# Substitutions in an antibody Fv against a Neorhizobium DUF6894 protein

The target is a DUF6894 domain-containing protein from Neorhizobium: MKFFLHVDEQRGLIHDVEGIDFPSVEKAVLETFFGMRDIAADCLRSGEELTLKAIAIADETGFVFATITSHDVLQGLFPTFS

The starting Fv, numbered sequentially along each chain: VH: EVQLVESGGGLIQPGGSLRLSCVVSGFTVSDHNMSWIRQAPGKGLEWVSVIGTNGSTFYADSVKGRFTISRDSSQNTLYLQMNSLRAEDTAVYYCARDDQLIDAWGQGTLVTVSS VL: DIQMTQSPSPLSASVGDRVTITCQASQDILFFLNWYQQKPGKAPKLLIHDASNLQAGVPSRFSGSGSGTDFTFTISSLQPEDIATYYCQQRLNVPRTFGGGTKVEIK

A model of the two together, with the target as the first chain:
Amino acid sequence: MKFFLHVDEQRGLIHDVEGIDFPSVEKAVLETFFGMRDIAADCLRSGEELTLKAIAIADETGFVFATITSHDVLQGLFPTFS
Amino acid sequence: EVQLVESGGGLIQPGGSLRLSCVVSGFTVSDHNMSWIRQAPGKGLEWVSVIGTNGSTFYADSVKGRFTISRDSSQNTLYLQMNSLRAEDTAVYYCARDDQLIDAWGQGTLVTVSS
Amino acid sequence: DIQMTQSPSPLSASVGDRVTITCQASQDILFFLNWYQQKPGKAPKLLIHDASNLQAGVPSRFSGSGSGTDFTFTISSLQPEDIATYYCQQRLNVPRTFGGGTKVEIK
């Protein structure tokens, strides 16, 4: 199945025109989640700002199955500070 | 002109089955994501099911295992097979084109589940 | 599932009034929010997509704004033909979810 990973970042939505094949929506969600985690880890290593807000997983018609946010990816990884 | 026309609603007893049909014109049913959306009398809208262009299907938890969405491209028709019907399934059922947006709706067909 | 909460419900206003409806999502849905109008006895009609974008043919008195969890739908000057129930709907995830609706009536 071909999925389109549209990237929502600080400057706006970047449409994926090529698409990526995954065997299922569930696999697309999992791979997107870990890909976003890798991007966040790279930002931590380089000291650069994480400008990525979310990735929307859609089909060729624009129907969104799921959206993974940077908040979702980072949730529970850091202690709560008060 | 885009049109969606539902049929097959009616009165049925709990535990019964019905098949809803939605004949579409102005587009090919298999080229779009197609959804069923229902509205209980005096209540709000509830998304029920979608069939994607590749044939993948998704269901609301309230109907999963009882309802089956399907289509027939030769008849340009969307179907909803509803089994093991319950009183809470009583609603007007709308057929809809649901790609990025729900931009085309049918007029709905009433399903009443009552003893 | 993402819960969508609309307010007020119901709403009464006079012709010419500015009408404001709010929709609150149980989680961040970015800008993935649509507004639908349903007149009595009719199927719903899409008015606004992605928080603020008017559909073609929709009068300019209708507008939308917001992002994240809080969204606003506005009719700048209520007309008699605007008597309807208005629904917000998130398109961030499957299952799609709708707000409970806001029935707009003339005083």

All structures and changes in binding described here come from computation, and none has been measured.

## VL R96→K

This substitution shortens a positively charged side chain in CDR-L3. The starting Fv has no reliable placement on the target, so the arginine's partners are unknown. Would the complex be more or less stable with lysine?

Less stable, by prediction. This design cannot be placed reliably either, so contacts offer no explanation.

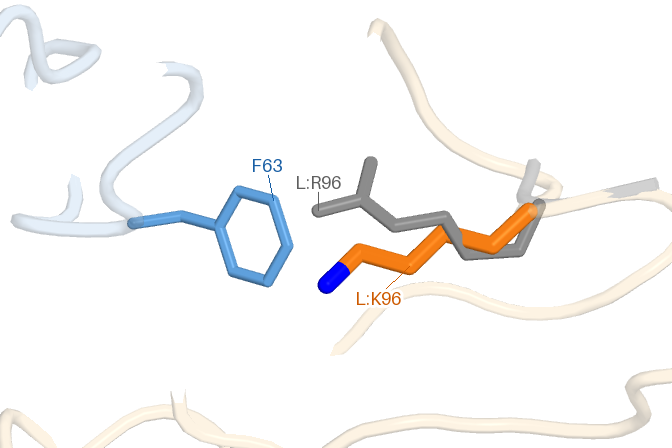
VL R96→K near target F63, with the old binder laid onto the new pose, the old side chain gray, the new one orange and the target blue. Each close-up shows one of several predicted models, with close polar atoms joined by dashes; some don't hold up in repeat predictions, and the text doesn't count them.

## VH D99→M

Methionine replaces a CDR-H3 aspartate whose contacts are likewise unknown. Would you expect that to loosen the binder's hold?

Yes, the modelled hold loosens. Trading charge for a hydrophobic chain leaves the pose uncertain.

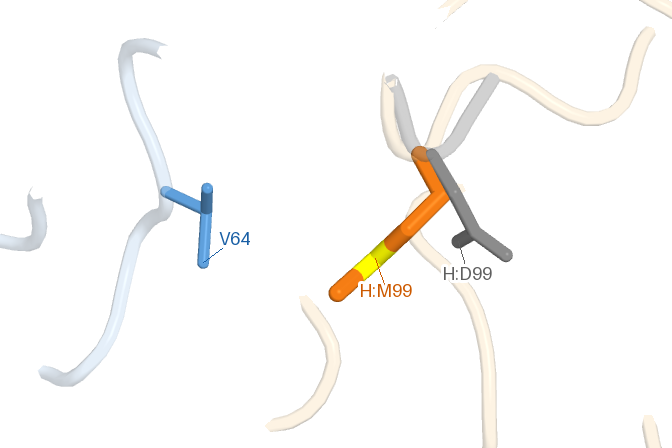
VH D99→M near target V64, with the old binder laid onto the new pose.

## VH N33→D

In CDR-H1, an amide with no assignable partners becomes an acid of similar shape. Does this help or hurt?

It is predicted to hurt, again with no trustworthy structure to show why.

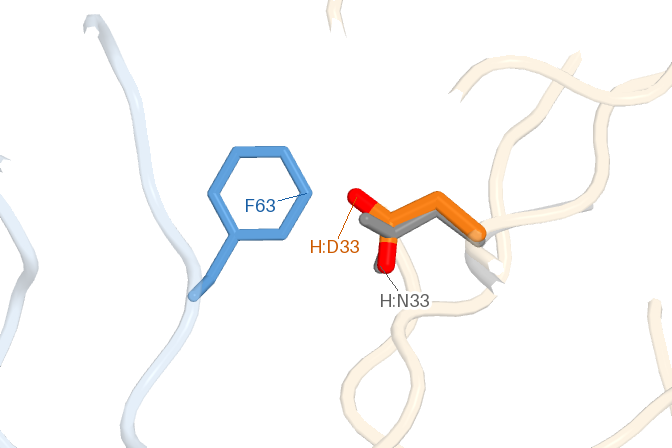
VH N33→D near target F63, with the old binder laid onto the new pose.

## VH F58→V

A CDR-H2 aromatic ring, its contacts undefined, gives way to a small branched side chain. Is that tolerated without loss of affinity?

No, computed affinity falls. The pose remains unresolved, and the starting Fv stays the template, the best design so far.

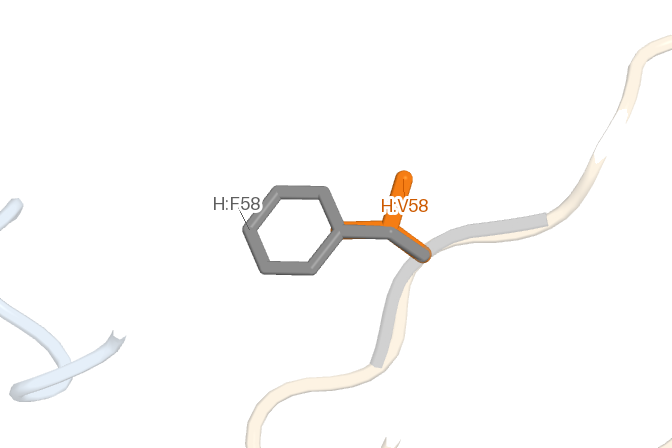
VH F58→V, with the old binder laid onto the new pose and no target residue close enough to draw.

## VH Q100→K

This substitution adds a positive charge to CDR-H3, where the glutamine has no established contacts. Would it make the binder better?

Probably, yes: predicted binding improves, and a credible pose appears. VH K100 rests against target G62 and forms a backbone-to-backbone hydrogen bond with target T61. Attraction to the target's nearby D59 and E60 might contribute, though no salt bridge is seen. This design becomes the template.

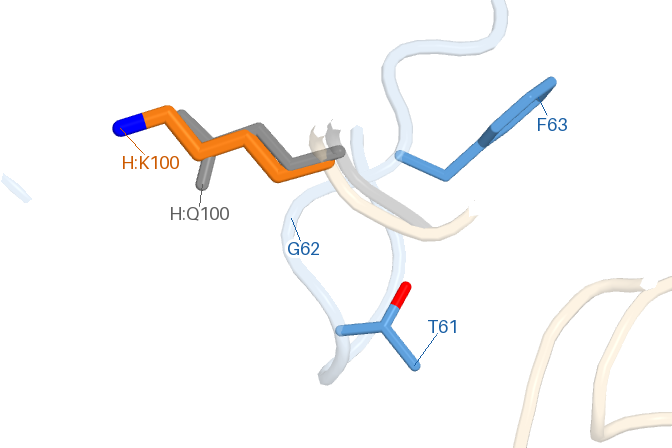
VH Q100→K with target T61, G62 and F63.

## VH N33→V

In the template, VH N33 hydrogen-bonds to target D59 and T61 and touches F63. Does valine leave binding intact?

Yes, predicted binding is essentially untouched. Valine lies against target T61 and F63 but cannot make those hydrogen bonds, and the VH K100 backbone bond also goes. Nonpolar packing may offset the losses. The template keeps asparagine.

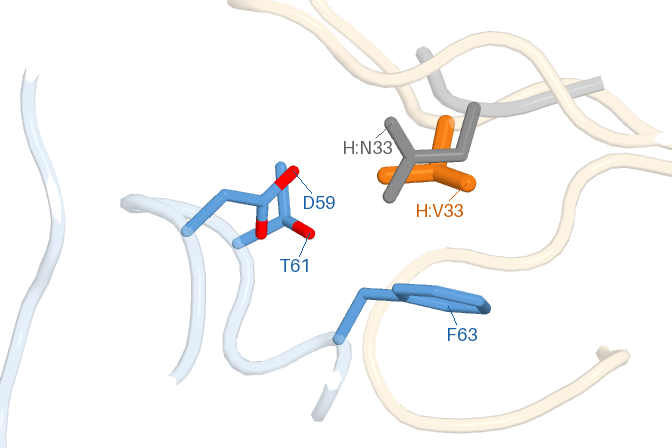
VH N33→V with target D59, T61 and F63.

## VL F31→K

VL F31, in CDR-L1, only grazes target D8 and L13. With lysine here, would the complex be more or less stable?

About equally stable in the model. Lysine finds no lasting partner, suggesting that this position contributes little. The template is unchanged.

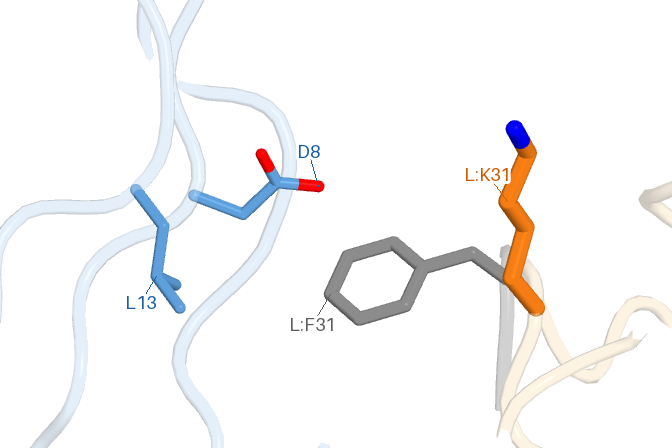
VL F31→K with target D8 and L13.

## VH D99→E

VH D99 sits against target T61, and glutamate extends the same charge by one carbon. Would you expect the hold to loosen?

Yes, the predicted hold loosens sharply, and the pose is no longer dependable. Since the charge is conserved, the extra length is the likely problem.

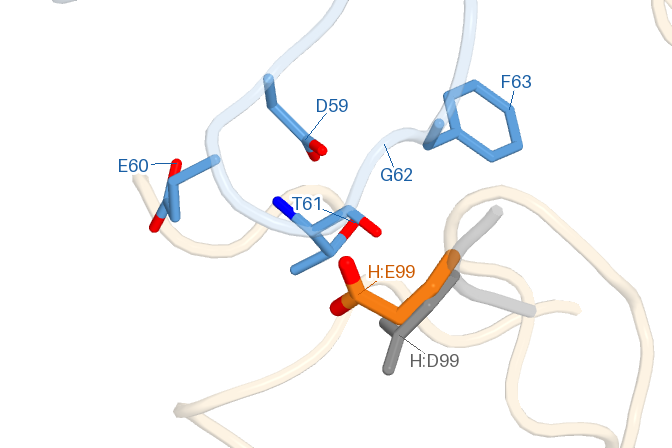
VH D99→E laid onto the earlier design's pose, with target D59 through F63.

## VH K100→N

Short, neutral asparagine replaces the lysine that contacts target T61 and G62. Does it help or hurt?

It hurts predicted binding badly, and the Fv loses its defined placement. Neither glutamine nor asparagine supports a clear pose here, so the side chain seems to matter even though the hydrogen bond uses the backbone.

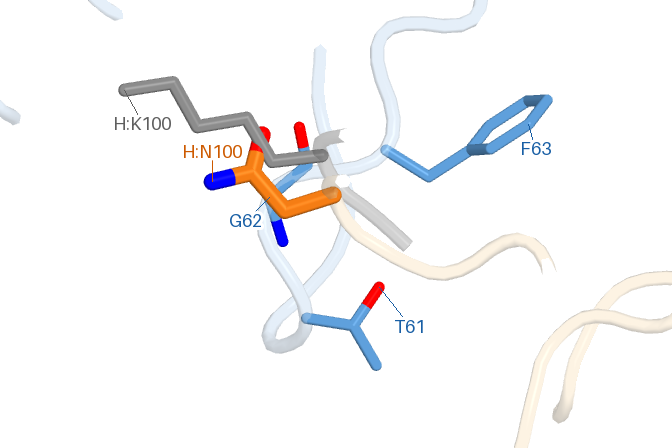
VH K100→N with target T61, G62 and F63.

## VL V94→K

In CDR-L3, VL V94 nestles against target F63 and F65 and hydrogen-bonds to F65, backbone to backbone. Is lysine tolerated without loss of affinity?

No, expected affinity drops steeply, and no convincing pose remains. A long, charged side chain probably suits these aromatic rings far less than compact, strand-favoring valine.

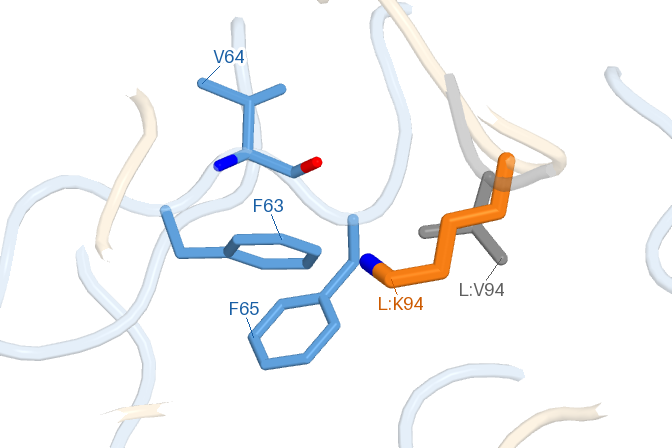
VL V94→K laid onto the earlier design's pose, with target F63, V64 and F65.

## VH D98→I

VH D98, in CDR-H3, lies against target F63. Would hydrophobic isoleucine make the binder better?

Probably not; it looks far worse in the prediction, and the pose becomes uncertain. Isoleucine may crowd the site, or aspartate may help shape the loop. The template remains the Fv carrying only VH Q100→K.

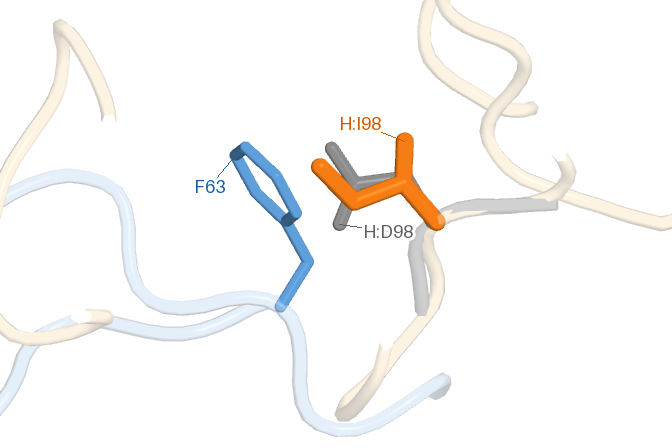
VH D98→I with target F63.

## VH T53→L

VH T53, in CDR-H2, hydrogen-bonds to target E60. Does leucine leave binding intact?

Yes, computed binding hardly moves. Leucine leans on target E60 and T61, plausibly compensating for the lost bond. The template keeps threonine.

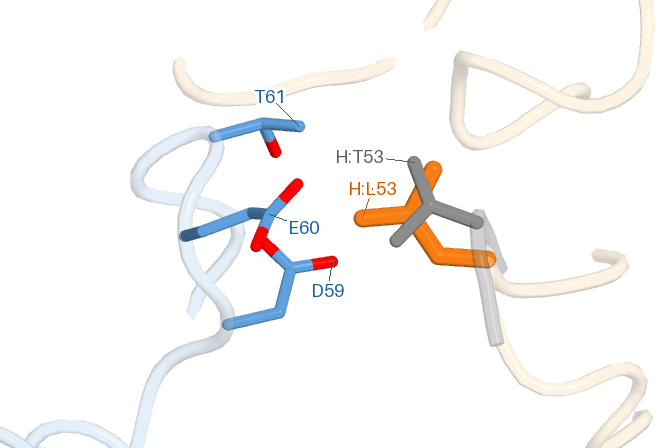
VH T53→L with target D59, E60 and T61.

## VH K100→D

This substitution reverses the charge of the residue touching target T61 and G62. Would the complex be more or less stable?

Less stable, the model says, although aspartate keeps the same contacts. Repulsion from target D59 and E60 is possible, but charge cannot be the whole story, because neutral asparagine fares worse still. Lysine stays.

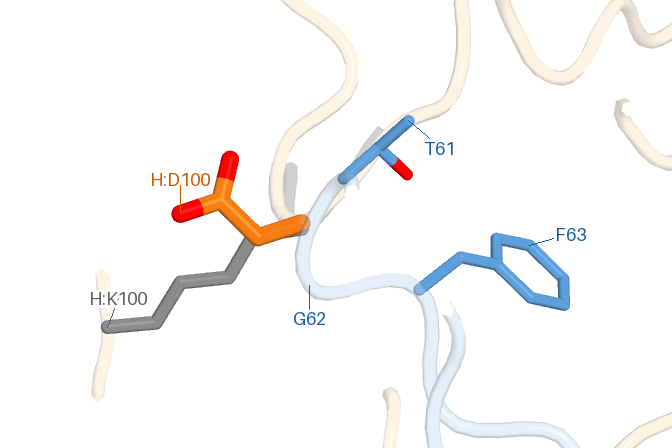
VH K100→D with target T61, G62 and F63.

## VH N33→T

Threonine replaces the asparagine that hydrogen-bonds to target D59 and T61 and touches F63. Would you expect it to loosen the hold?

No, the predicted hold tightens. Threonine keeps those contacts, perhaps combining valine's branched shape with asparagine's ability to hydrogen-bond.

The surroundings shift too. VH T53 trades its bond to target E60 for a backbone-mediated one to D59, VH N54 bonds to the backbone of target K2, and VH S56 meets target F65. Meanwhile, VH K100 loses its backbone bond with target T61, and VL F32 leaves target A56. The gain may partly reflect a better-seated CDR-H2. This design becomes the template.

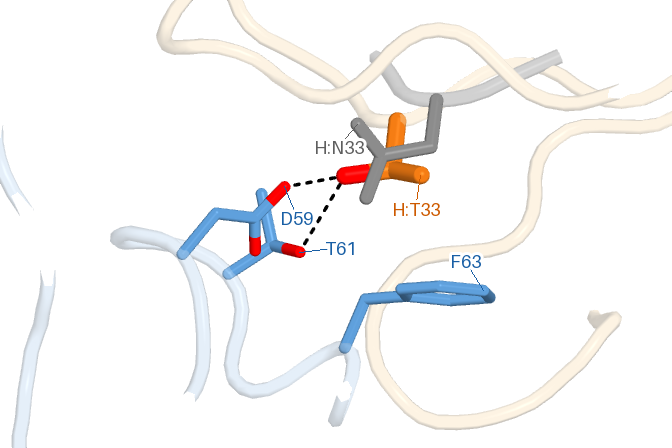
VH N33→T with target D59, T61 and F63.

## VL L92→S

In CDR-L3, VL L92 presses against target T67 and hydrogen-bonds to it through its own backbone. Does the smaller serine help or hurt?

It helps, by prediction. Serine keeps that bond and adds a backbone-to-backbone one with target T67, while VL N93 loses its bond to that residue. VL D28 now reaches target T69, and VL L30 meets target A54 and T67. Removing bulk probably lets VL settle closer to the target's strands. This design becomes the template.

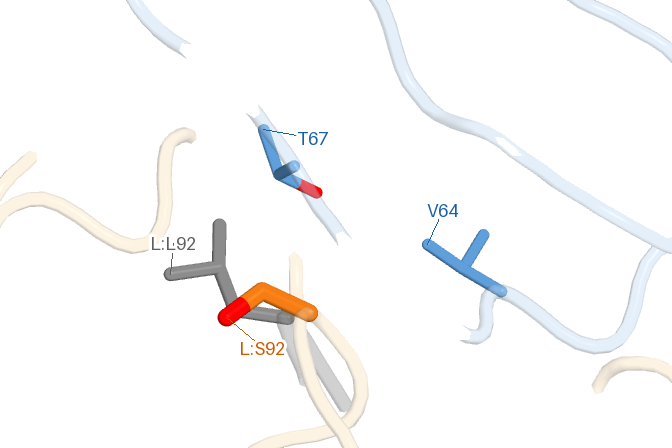
VL L92→S with target V64 and T67.

## VL R96→K

In the current template, VL R96 lies against target F63 and hydrogen-bonds to the backbone of target V64. Is lysine tolerated without loss of affinity?

Yes, with predicted affinity about unchanged. Lysine makes the same contacts. VH K100 regains its backbone bond with target T61, VL N93 touches target A66, and VL D28 leaves target T69. This substitution is unfavorable in the starting Fv, so its effect appears to depend on context. The template keeps arginine.

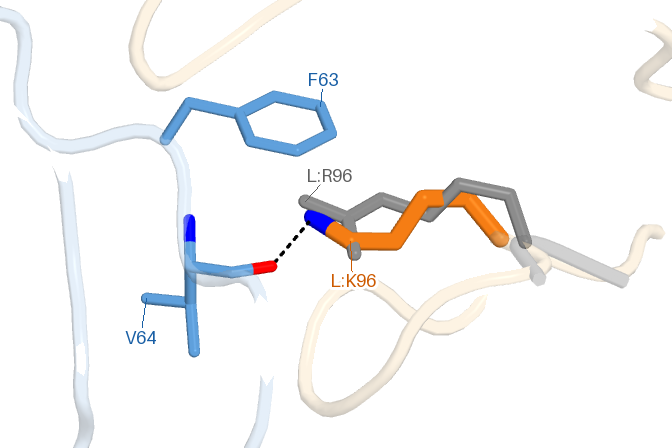
VL R96→K with target F63 and V64.

## VH N33→T + VH Q100→K + VL L92→S

The best design overall carries these substitutions: VH: EVQLVESGGGLIQPGGSLRLSCVVSGFTVSDHTMSWIRQAPGKGLEWVSVIGTNGSTFYADSVKGRFTISRDSSQNTLYLQMNSLRAEDTAVYYCARDDKLIDAWGQGTLVTVSS VL: DIQMTQSPSPLSASVGDRVTITCQASQDILFFLNWYQQKPGKAPKLLIHDASNLQAGVPSRFSGSGSGTDFTFTISSLQPEDIATYYCQQRSNVPRTFGGGTKVEIK

It is predicted to bind far better than the starting Fv, and its interface is modelled with confidence.

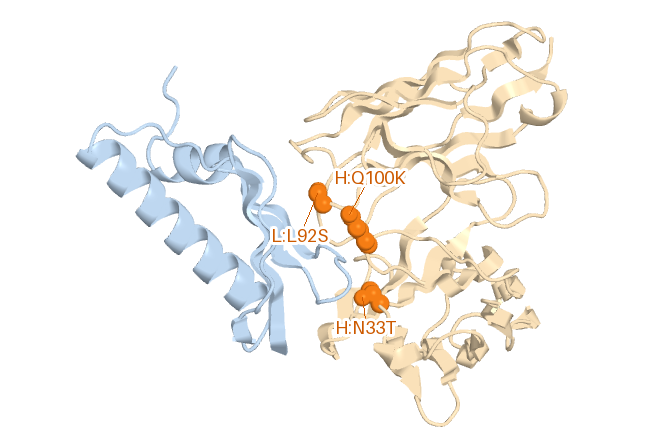
The final complex, with the target pale blue, the binder pale orange and the side chains that differ from the start as orange spheres.

## What this target wants from a binder

The predictions favor covering the target's F63 and F65 while pairing with the backbone around F65 and T67. VH T33, V50 and D98 and VL V94 and R96 surround target F63, while VH S56 and F58 and VL V94 meet target F65. In CDR-L3, the preferred side chains are small at VL 92 and compact and hydrophobic at VL 94, with either arginine or lysine at VL 96 once the other substitutions are present.

Along the target loop from D59 to F63, the models favor a small, branched hydrogen-bonding residue at VH 33, aspartates at VH 98 and 99, and lysine at VH 100. VL 31 and VH 53 look more permissive, though each is tested with only one alternative.

The predictions argue against lysine at VL 94, a longer side chain at VH 99, and an amide or aspartate at VH 100. They also disfavor isoleucine at VH 98, a reminder that a residue touching an aromatic ring does not always benefit from becoming hydrophobic.